# Successive mutations of a helical minibinder against a cyanobacterial DUF4351 protein

The target was a DUF4351 domain-containing protein from Cyanophyceae, with the sequence: MQYLTSFERRARQEGIEQGIEQGIEQGIEQGVRRGKIELVRQLLSERLGSIDAQRQSRLDQLSSSQLDALARQLFQFQSLDDLDDWLDSLDS

The starting design was a minibinder of 66 residues: MSSSEEKRKILRALAKRADRLYAEIQEAARELIEKRPYTEEDVIEVLKKLDEQGEKFERALRELMR

The predicted pose of the binder on its target:
Amino acid sequence: MQYLTSFERRARQEGIEQGIEQGIEQGIEQGVRRGKIELVRQLLSERLGSIDAQRQSRLDQLSSSQLDALARQLFQFQSLDDLDDWLDSLDS
Amino acid sequence: MSSSEEKRKILRALAKRADRLYAEIQEAARELIEKRPYTEEDVIEVLKKLDEQGEKFERALRELMR
Repeated sequence: MQYLTSFERRARQEGIEQGIEQGIEQGIEQGVRRGKIELVRQLLSERLGSIDAQRQSRLDQLSSSQLDALARQLFQFQSLDDLDDWLDSLDS
Repeated sequence: MSSSEEKRKILRALAKRADRLYAEIQEAARELIEKRPYTEEDVIEVLKKLDEQGEKFERALRELMR
């Protein structure tokens, strides 16, 4: 029969609390990012036309800082092809 | 009831507030587009407010977990 040592119990408990804390921090970060995605998508759609599922999926992959950069660039886009080119430039 | 359970309850409440924040941002973006022509600065202001609210929330979380 195995026993958990005092050290093992404390490590397990600390891991649960760290997991909850990290989950909330990740949830806040993801929510900020999701909010930025929604804003940028609406602006792109208003200026350039509806965003299809493929482009939406690519936008969903962007970091918060990449979304900030996109928000500054989209005012120079003349078409969704420019969006595609900008997104393609990130893959390198 | 353990201290860990109380922390989980408070952390869930903070997560719900974060969800409400994002709903508010969606509404703000909608209002911006509907009311008048918007500029790059208008959009960047909204992005800054979102970042500021996230930082304020993260700070509150860290204070709670001290």

Every structure and effect described here was predicted, and none rests on a measurement of binding.

The site lay along the target's helices. It ran from a stretch rich in isoleucine and glycine (Ile20, Ile24, Ile28, Gly31 and Gly35) to a hydrophobic patch of Leu39, Leu43 and Phe75, bordered by the charges of Lys36, Glu46, Asp68 and Arg72. The binder covered this surface with two helices joined by a loop. In each round a script mutated the parent sequence, meaning the best design up to that point.

## Round 1: V43Q/M65S

According to the model, V43Q/M65S likely diminished binding, and the pair was dropped. In the binder's second helix, Val43 had rested against target Leu43 and Phe75, and Met65 against target Glu21. The variant could not be placed reliably. A polar glutamine would plausibly suit the hydrophobic patch poorly, but neither mutation was tested alone.

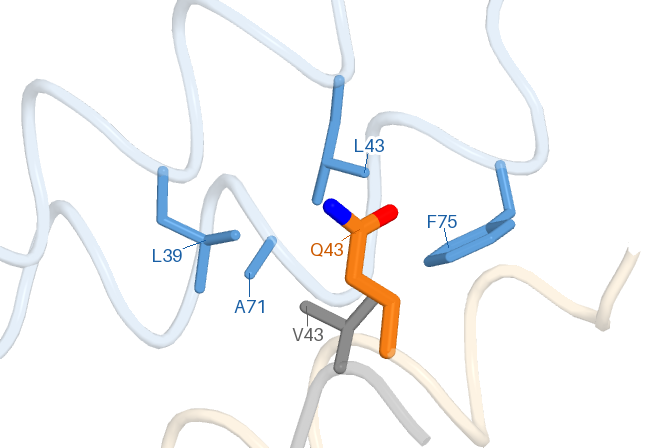
V43Q laid onto the earlier pose, with the old side chain in gray, the new one in orange, and target Leu39, Leu43, Ala71 and Phe75 in blue. Each close-up shows one of several predicted models, with close polar atoms joined by dashes; the discussion ignores those that don't recur across predictions.

## Round 2: Y22S/L61F

By the model's reckoning, the Y22S/L61F variant bound about as well as the parent sequence, which was retained. Binder Tyr22 had lain over target Gly31, and binder Leu61 against target Ile24 and Glu25. The new pose was uncertain, so contacts could not explain the result.

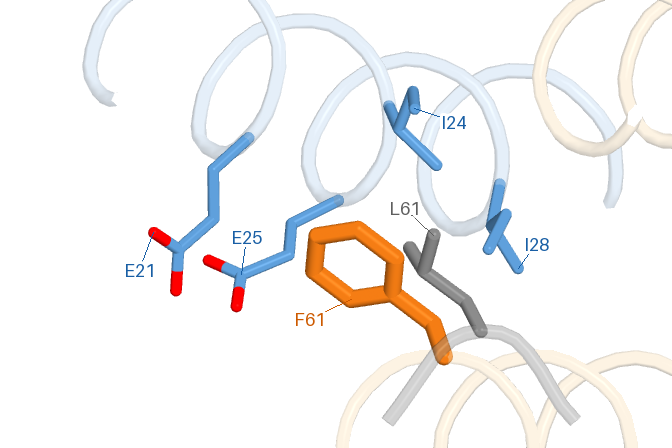
L61F beside target Glu21, Ile24, Glu25 and Ile28.

## Round 3: Y22E/I25V/I44M

Introducing Y22E/I25V/I44M was predicted to raise binding, and all three mutations were carried forward. In the binder's first helix, Glu22 formed a salt bridge with target Arg34 in place of the tyrosine's contact with target Gly31. Binder Val25 and Met44 kept their predecessors' partners, target Gly35 and Arg72. Binder Glu40 and Glu58 also reached target Arg72 and Ile28, respectively, while binder Arg8 left target Ile20. The new charge pair may have helped, although its share was not isolated.

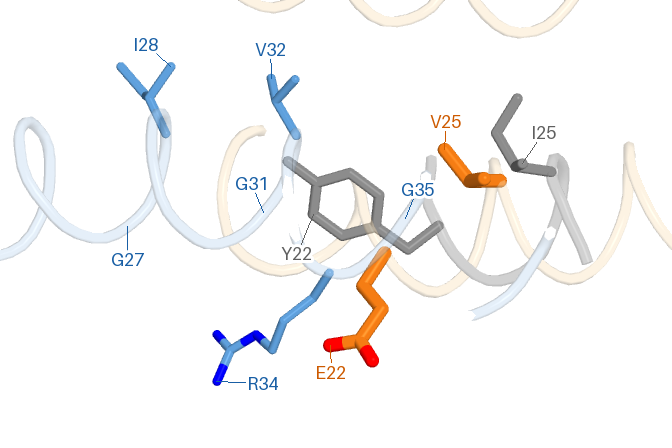
Y22E and I25V facing target Gly31, Arg34, Gly35 and their neighbours.

## Round 4: E40A

The model indicated that E40A likely weakened binding, so glutamate stayed. Near the start of the binder's second helix, Glu40 had touched target Phe75 and formed a salt bridge with target Arg72. Alanine, short and uncharged, kept only the phenylalanine contact, which suggested that the interaction with the arginine mattered in this parent sequence.

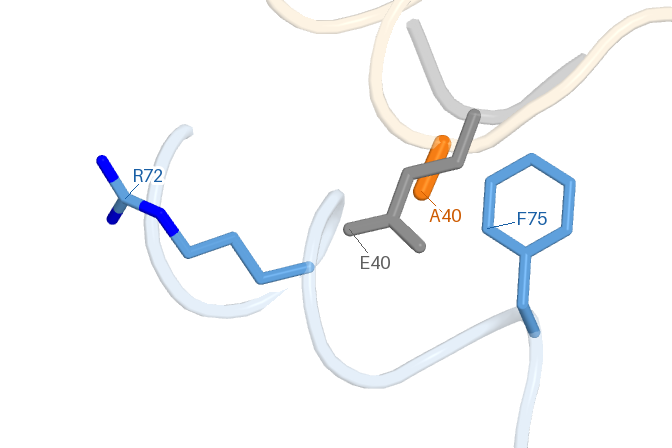
E40A beside target Arg72 and Phe75.

## Round 5: L50M

The L50M variant was computed to be a stronger binder than the parent sequence and replaced it. Midway along the binder's second helix, Leu50 had met target Val32, Gly35 and Lys36; methionine exchanged the valine for target Leu39. Its longer, unbranched chain probably reached the hydrophobic patch more easily. Elsewhere, binder Ile33 moved from target Glu46 to Leu39, and binder Glu40 ceased to pack against target Arg72.

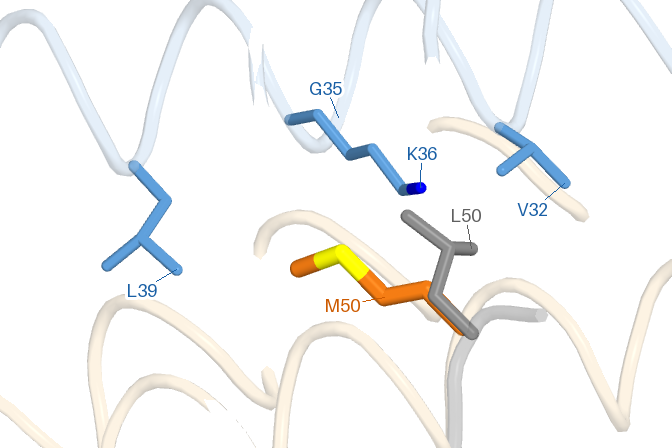
L50M among target Val32, Gly35, Lys36 and Leu39.

## Round 6: L21G

Introducing L21G was predicted to lower binding sharply, and it was discarded. Leu21, in the binder's first helix, had leaned on target Ile28, whereas glycine held no lasting contact. Its neighbour Glu22 also lost its packing against target Gly31 and Arg34. Glycine both removes hydrophobic surface and tends to destabilize helices, and either effect could have contributed.

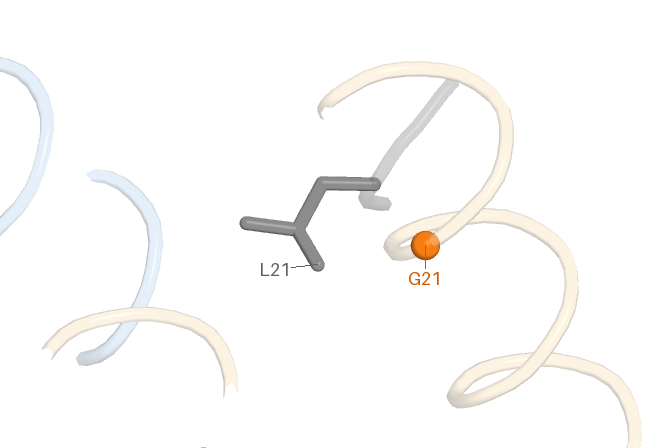
L21G with the old binder laid onto the new pose, and no target residue near enough to draw.

## Round 7: L14I

From what the model showed, L14I likely enhanced binding, and it entered the parent sequence. Binder Leu14 had only grazed target Ile24, but isoleucine settled against target Ile20 and Gly23. The pose shifted, bringing binder Leu21 onto target Gly31 and Val32 and binder Val25 onto target Gly31, while binder Ala15 and Glu22 gave up packing contacts. Isoleucine branches closer to the backbone, a shape that may have seated the first helix better on the glycine-rich stretch.

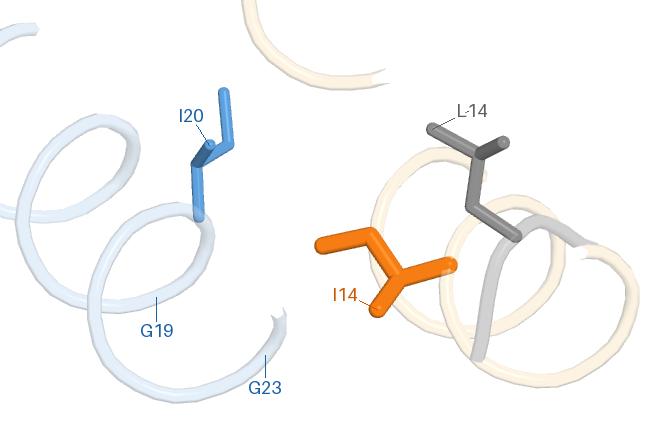
L14I beside target Gly19, Ile20 and Gly23, with the old binder laid onto the new pose.

## Round 8: S4H

The S4H variant was modelled as roughly equal to the parent sequence and was not adopted. Near the binder's amino terminus, neither serine nor histidine engaged the target consistently, which fitted the lack of effect.

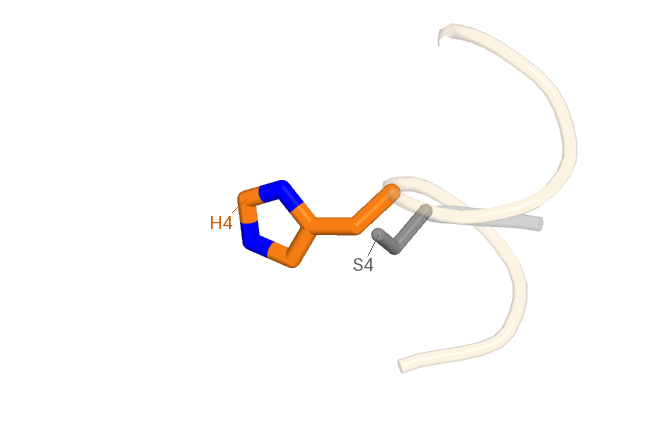
S4H, with no target residue near enough to draw.

## Round 9: M1I/E22Y/F57Y

Introducing M1I/E22Y/F57Y greatly lowered predicted binding, and none of the three was kept. Binder position 1 made no stable contact in either form. Binder Glu22, by now hydrogen-bonded to target Gln30, gave way to a tyrosine lying across target Gly31, Arg34 and Gly35. Binder Phe57 had covered target Ile24, Gly27 and Ile28, of which tyrosine retained only the last. The pose shifted, and binder Ile14 lost its partners. The missing hydrogen bond or a hydroxyl near hydrophobic surface could have been costly, but the effects were not separable.

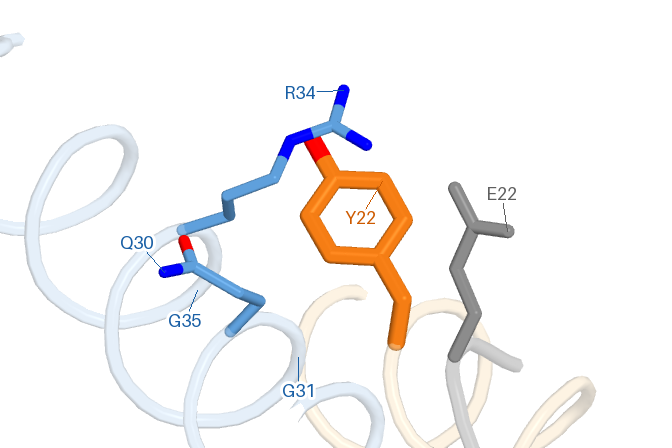
E22Y beside target Gln30, Gly31, Arg34 and Gly35.

## Round 10: F57L

According to the model, F57L likely had little effect on binding, and phenylalanine remained. Like the preceding tyrosine, leucine touched only target Ile28, and a shift in pose drew binder Ile14 off target Ile20 and Gly23. New packing of binder Ala15 on target Ile24, and of binder Glu22 on target Gly31 and Arg34, may have compensated.

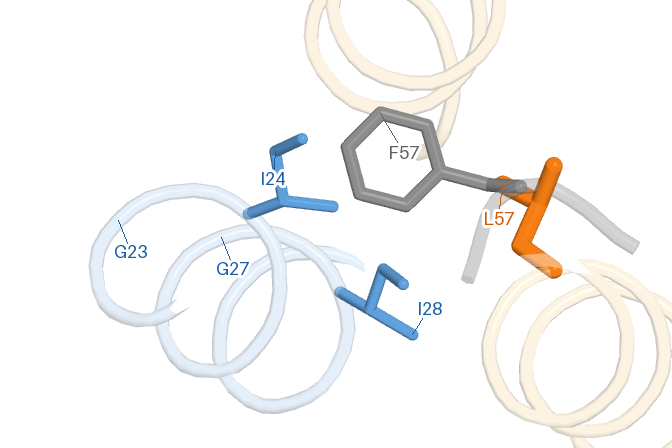
F57L facing target Gly23, Ile24, Gly27 and Ile28.

## Round 11: A18F

By the model's reckoning, the A18F variant was a weaker binder than the parent sequence, and it was set aside. Ala18, in the binder's first helix, had lightly brushed target Gly27 and Gln30. Phenylalanine packed against target Gly27 and Ile28, but despite gains elsewhere, binder Leu21 lost target Gly31 and Val32, and binder Ile14 lost target Gly23. The ring may have acted as a wedge where the helices approached closely.

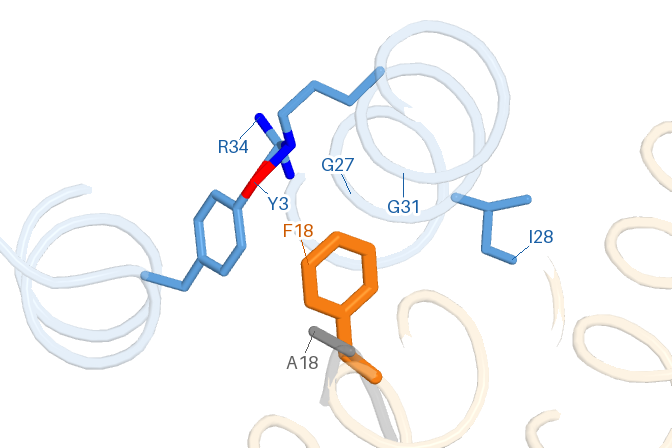
A18F among target Tyr3, Gly27, Ile28, Gly31 and Arg34.

## Round 12: D51E

Introducing D51E was predicted to lower binding, so aspartate was retained. Asp51, in the binder's second helix, had formed a salt bridge with target Lys36 near the like charge of target Asp68. Glutamate preserved both relationships, while adding packing against the lysine and a hydrogen bond to target Ser64. These contacts did not account for the decline.

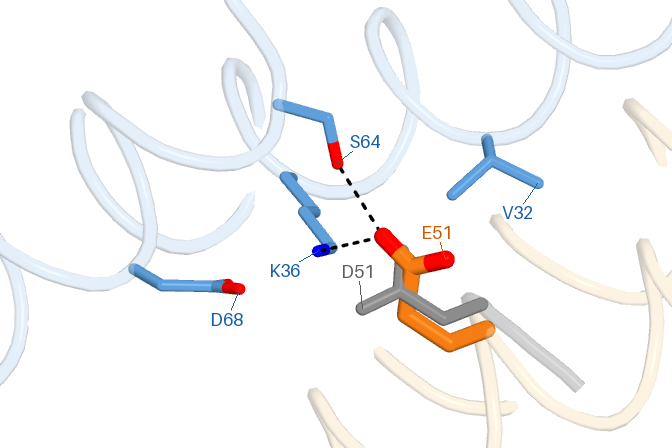
D51E among target Val32, Lys36, Ser64 and Asp68.

## Round 13: V46F

The model suggested that V46F likely diminished binding severely, and it was rejected. Val46, in the binder's second helix, had only skimmed target Leu39, and the variant yielded no dependable pose. There may have been too little room for an aromatic ring, though this remained conjecture.

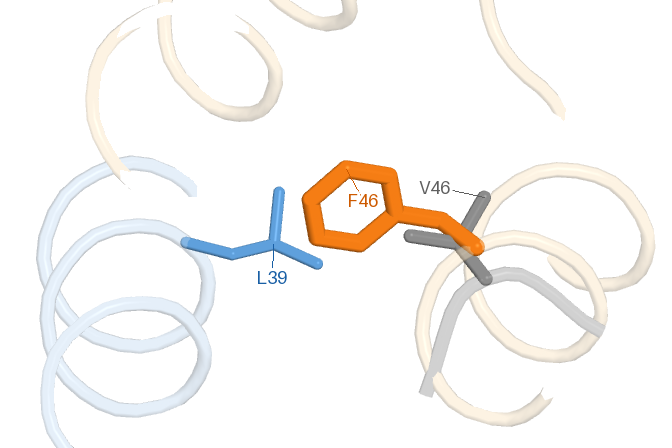
V46F beside target Leu39.

## Round 14: Y38F

The Y38F variant was computed to bind far more weakly than the parent sequence, which stood. In the binder's loop, Tyr38 had touched target Leu43 and hydrogen-bonded to target Glu46. Phenylalanine kept the leucine contact and added target Phe75, but lacked the hydroxyl needed for the bond. That polar interaction therefore appeared to be worth more than the extra packing.

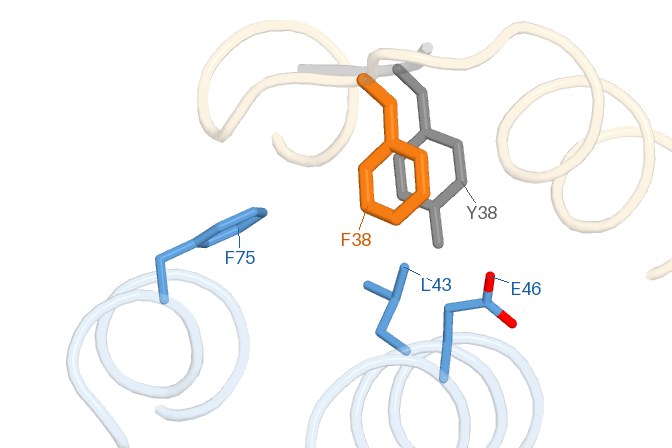
Y38F beside target Leu43, Glu46 and Phe75.

## Round 15: A29T/I33F

Introducing A29T/I33F raised predicted binding, and both mutations were kept. Late in the binder's first helix, Ala29 and Ile33 had each contacted target Leu39. Threonine made only glancing contacts with target Gly35, Leu39 and Gln42, whereas phenylalanine spread across target Leu39, Gln42 and Leu43. Binder Leu47 gained target Leu39 as binder Leu32 lost it, and binder Val25 regained target Gly35. The ring's broader coverage was a plausible cause, although neither mutation was tried separately.

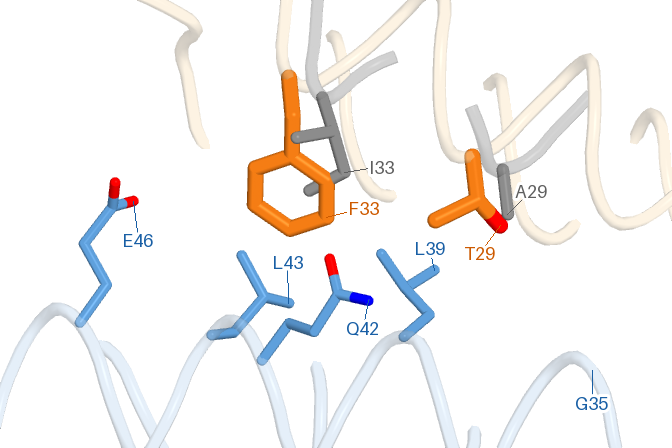
A29T and I33F facing target Gly35, Leu39, Gln42, Leu43 and Glu46.

## Round 16: S4H/E40G

From what the model showed, S4H/E40G likely left binding about the same, and the parent sequence was unchanged. Binder His4 again found no steady partner, and binder Gly40 kept only a trace of the glutamate's contact with target Phe75. The contrast with E40A might reflect context, since binder Glu40 had stopped packing against target Arg72 in round 5 and so had less to lose.

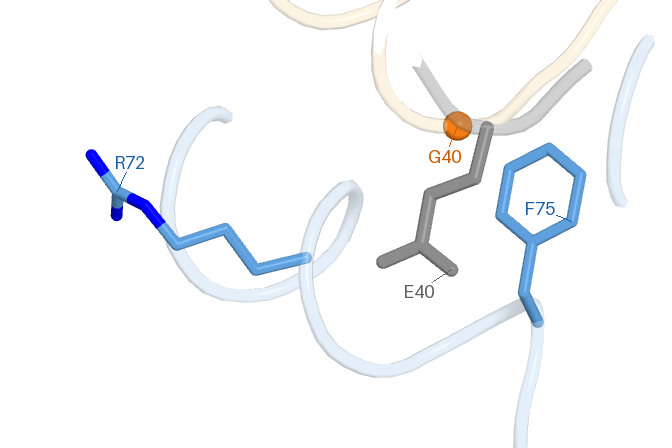
E40G beside target Arg72 and Phe75.

## Round 17: I14F

By the model's reckoning, the I14F variant was a much weaker binder than the parent sequence, and it was discarded. Binder Ile14 had rested on target Ile20, whereas phenylalanine met target Ile24 and Ile28 in a shifted pose. Binder Ile10 left target Ile20, binder Arg62 lost its salt bridge with target Glu21, and binder Glu58 approached the like charge of target Glu29. The larger side chain seemed to force a less favorable alignment.

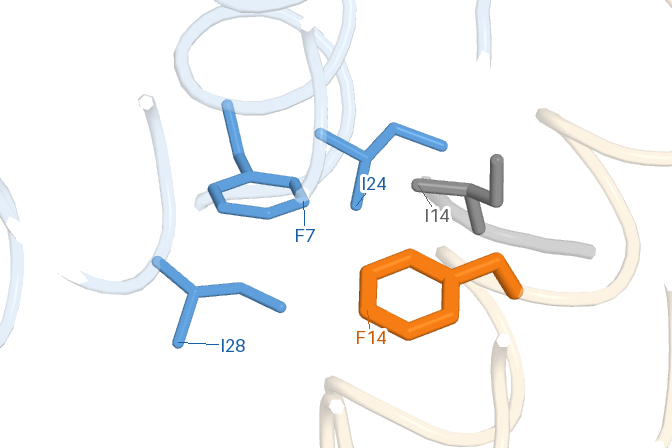
I14F beside target Phe7, Ile24 and Ile28, with the old binder laid onto the new pose.

## The resulting design: L14I/Y22E/I25V/A29T/I33F/I44M/L50M

The best design overall came from round 15: MSSSEEKRKILRAIAKRADRLEAEVQEATRELFEKRPYTEEDVMEVLKKMDEQGEKFERALRELMR

It was predicted to bind far better than the starting design, and its interface was modelled with confidence.

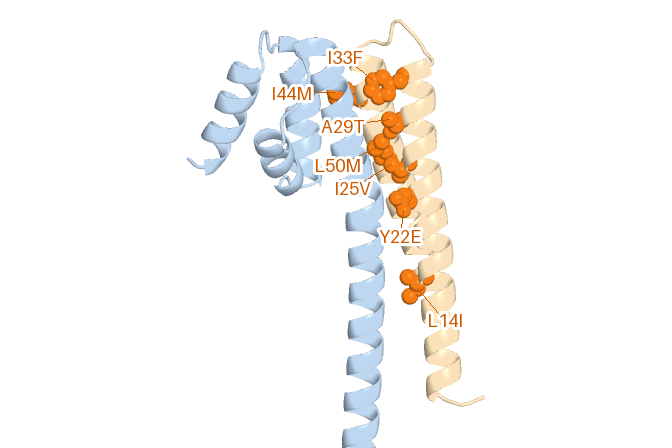
The final complex, with the target in pale blue, the binder in pale orange, and side chains that differ from the start as orange spheres.

Along the target's isoleucine- and glycine-rich stretch, the predictions favored moderately sized aliphatic side chains on the binder's first helix: Ile14 against target Ile20, Leu21 against target Val32 and Val25 over target Gly35, with a small alanine at position 18. Binder Phe57 and Leu61 covered target Ile24 from the second helix, although leucine was tolerated at position 57.

Around the target's Leu39, Leu43 and Phe75, they favored broad hydrophobic coverage, supplied by binder Phe33, Val43, Leu47 and Met50. At the polar rim, they preferred binder Tyr38, whose hydroxyl met target Glu46, and binder Asp51, paired with target Lys36. Binder Glu40 appeared to matter chiefly while it engaged target Arg72.

The predictions argued against phenylalanine at binder positions 14, 18 and 46, glycine at 21, removal of the hydroxyl at 38 and a longer acid at 51. Glutamine at 43 and tyrosine at 22 or 57 were suspect only as parts of combined mutations. On the whole, they favored side chains that fitted the available space and preserved the polar pairings at the rim of the site.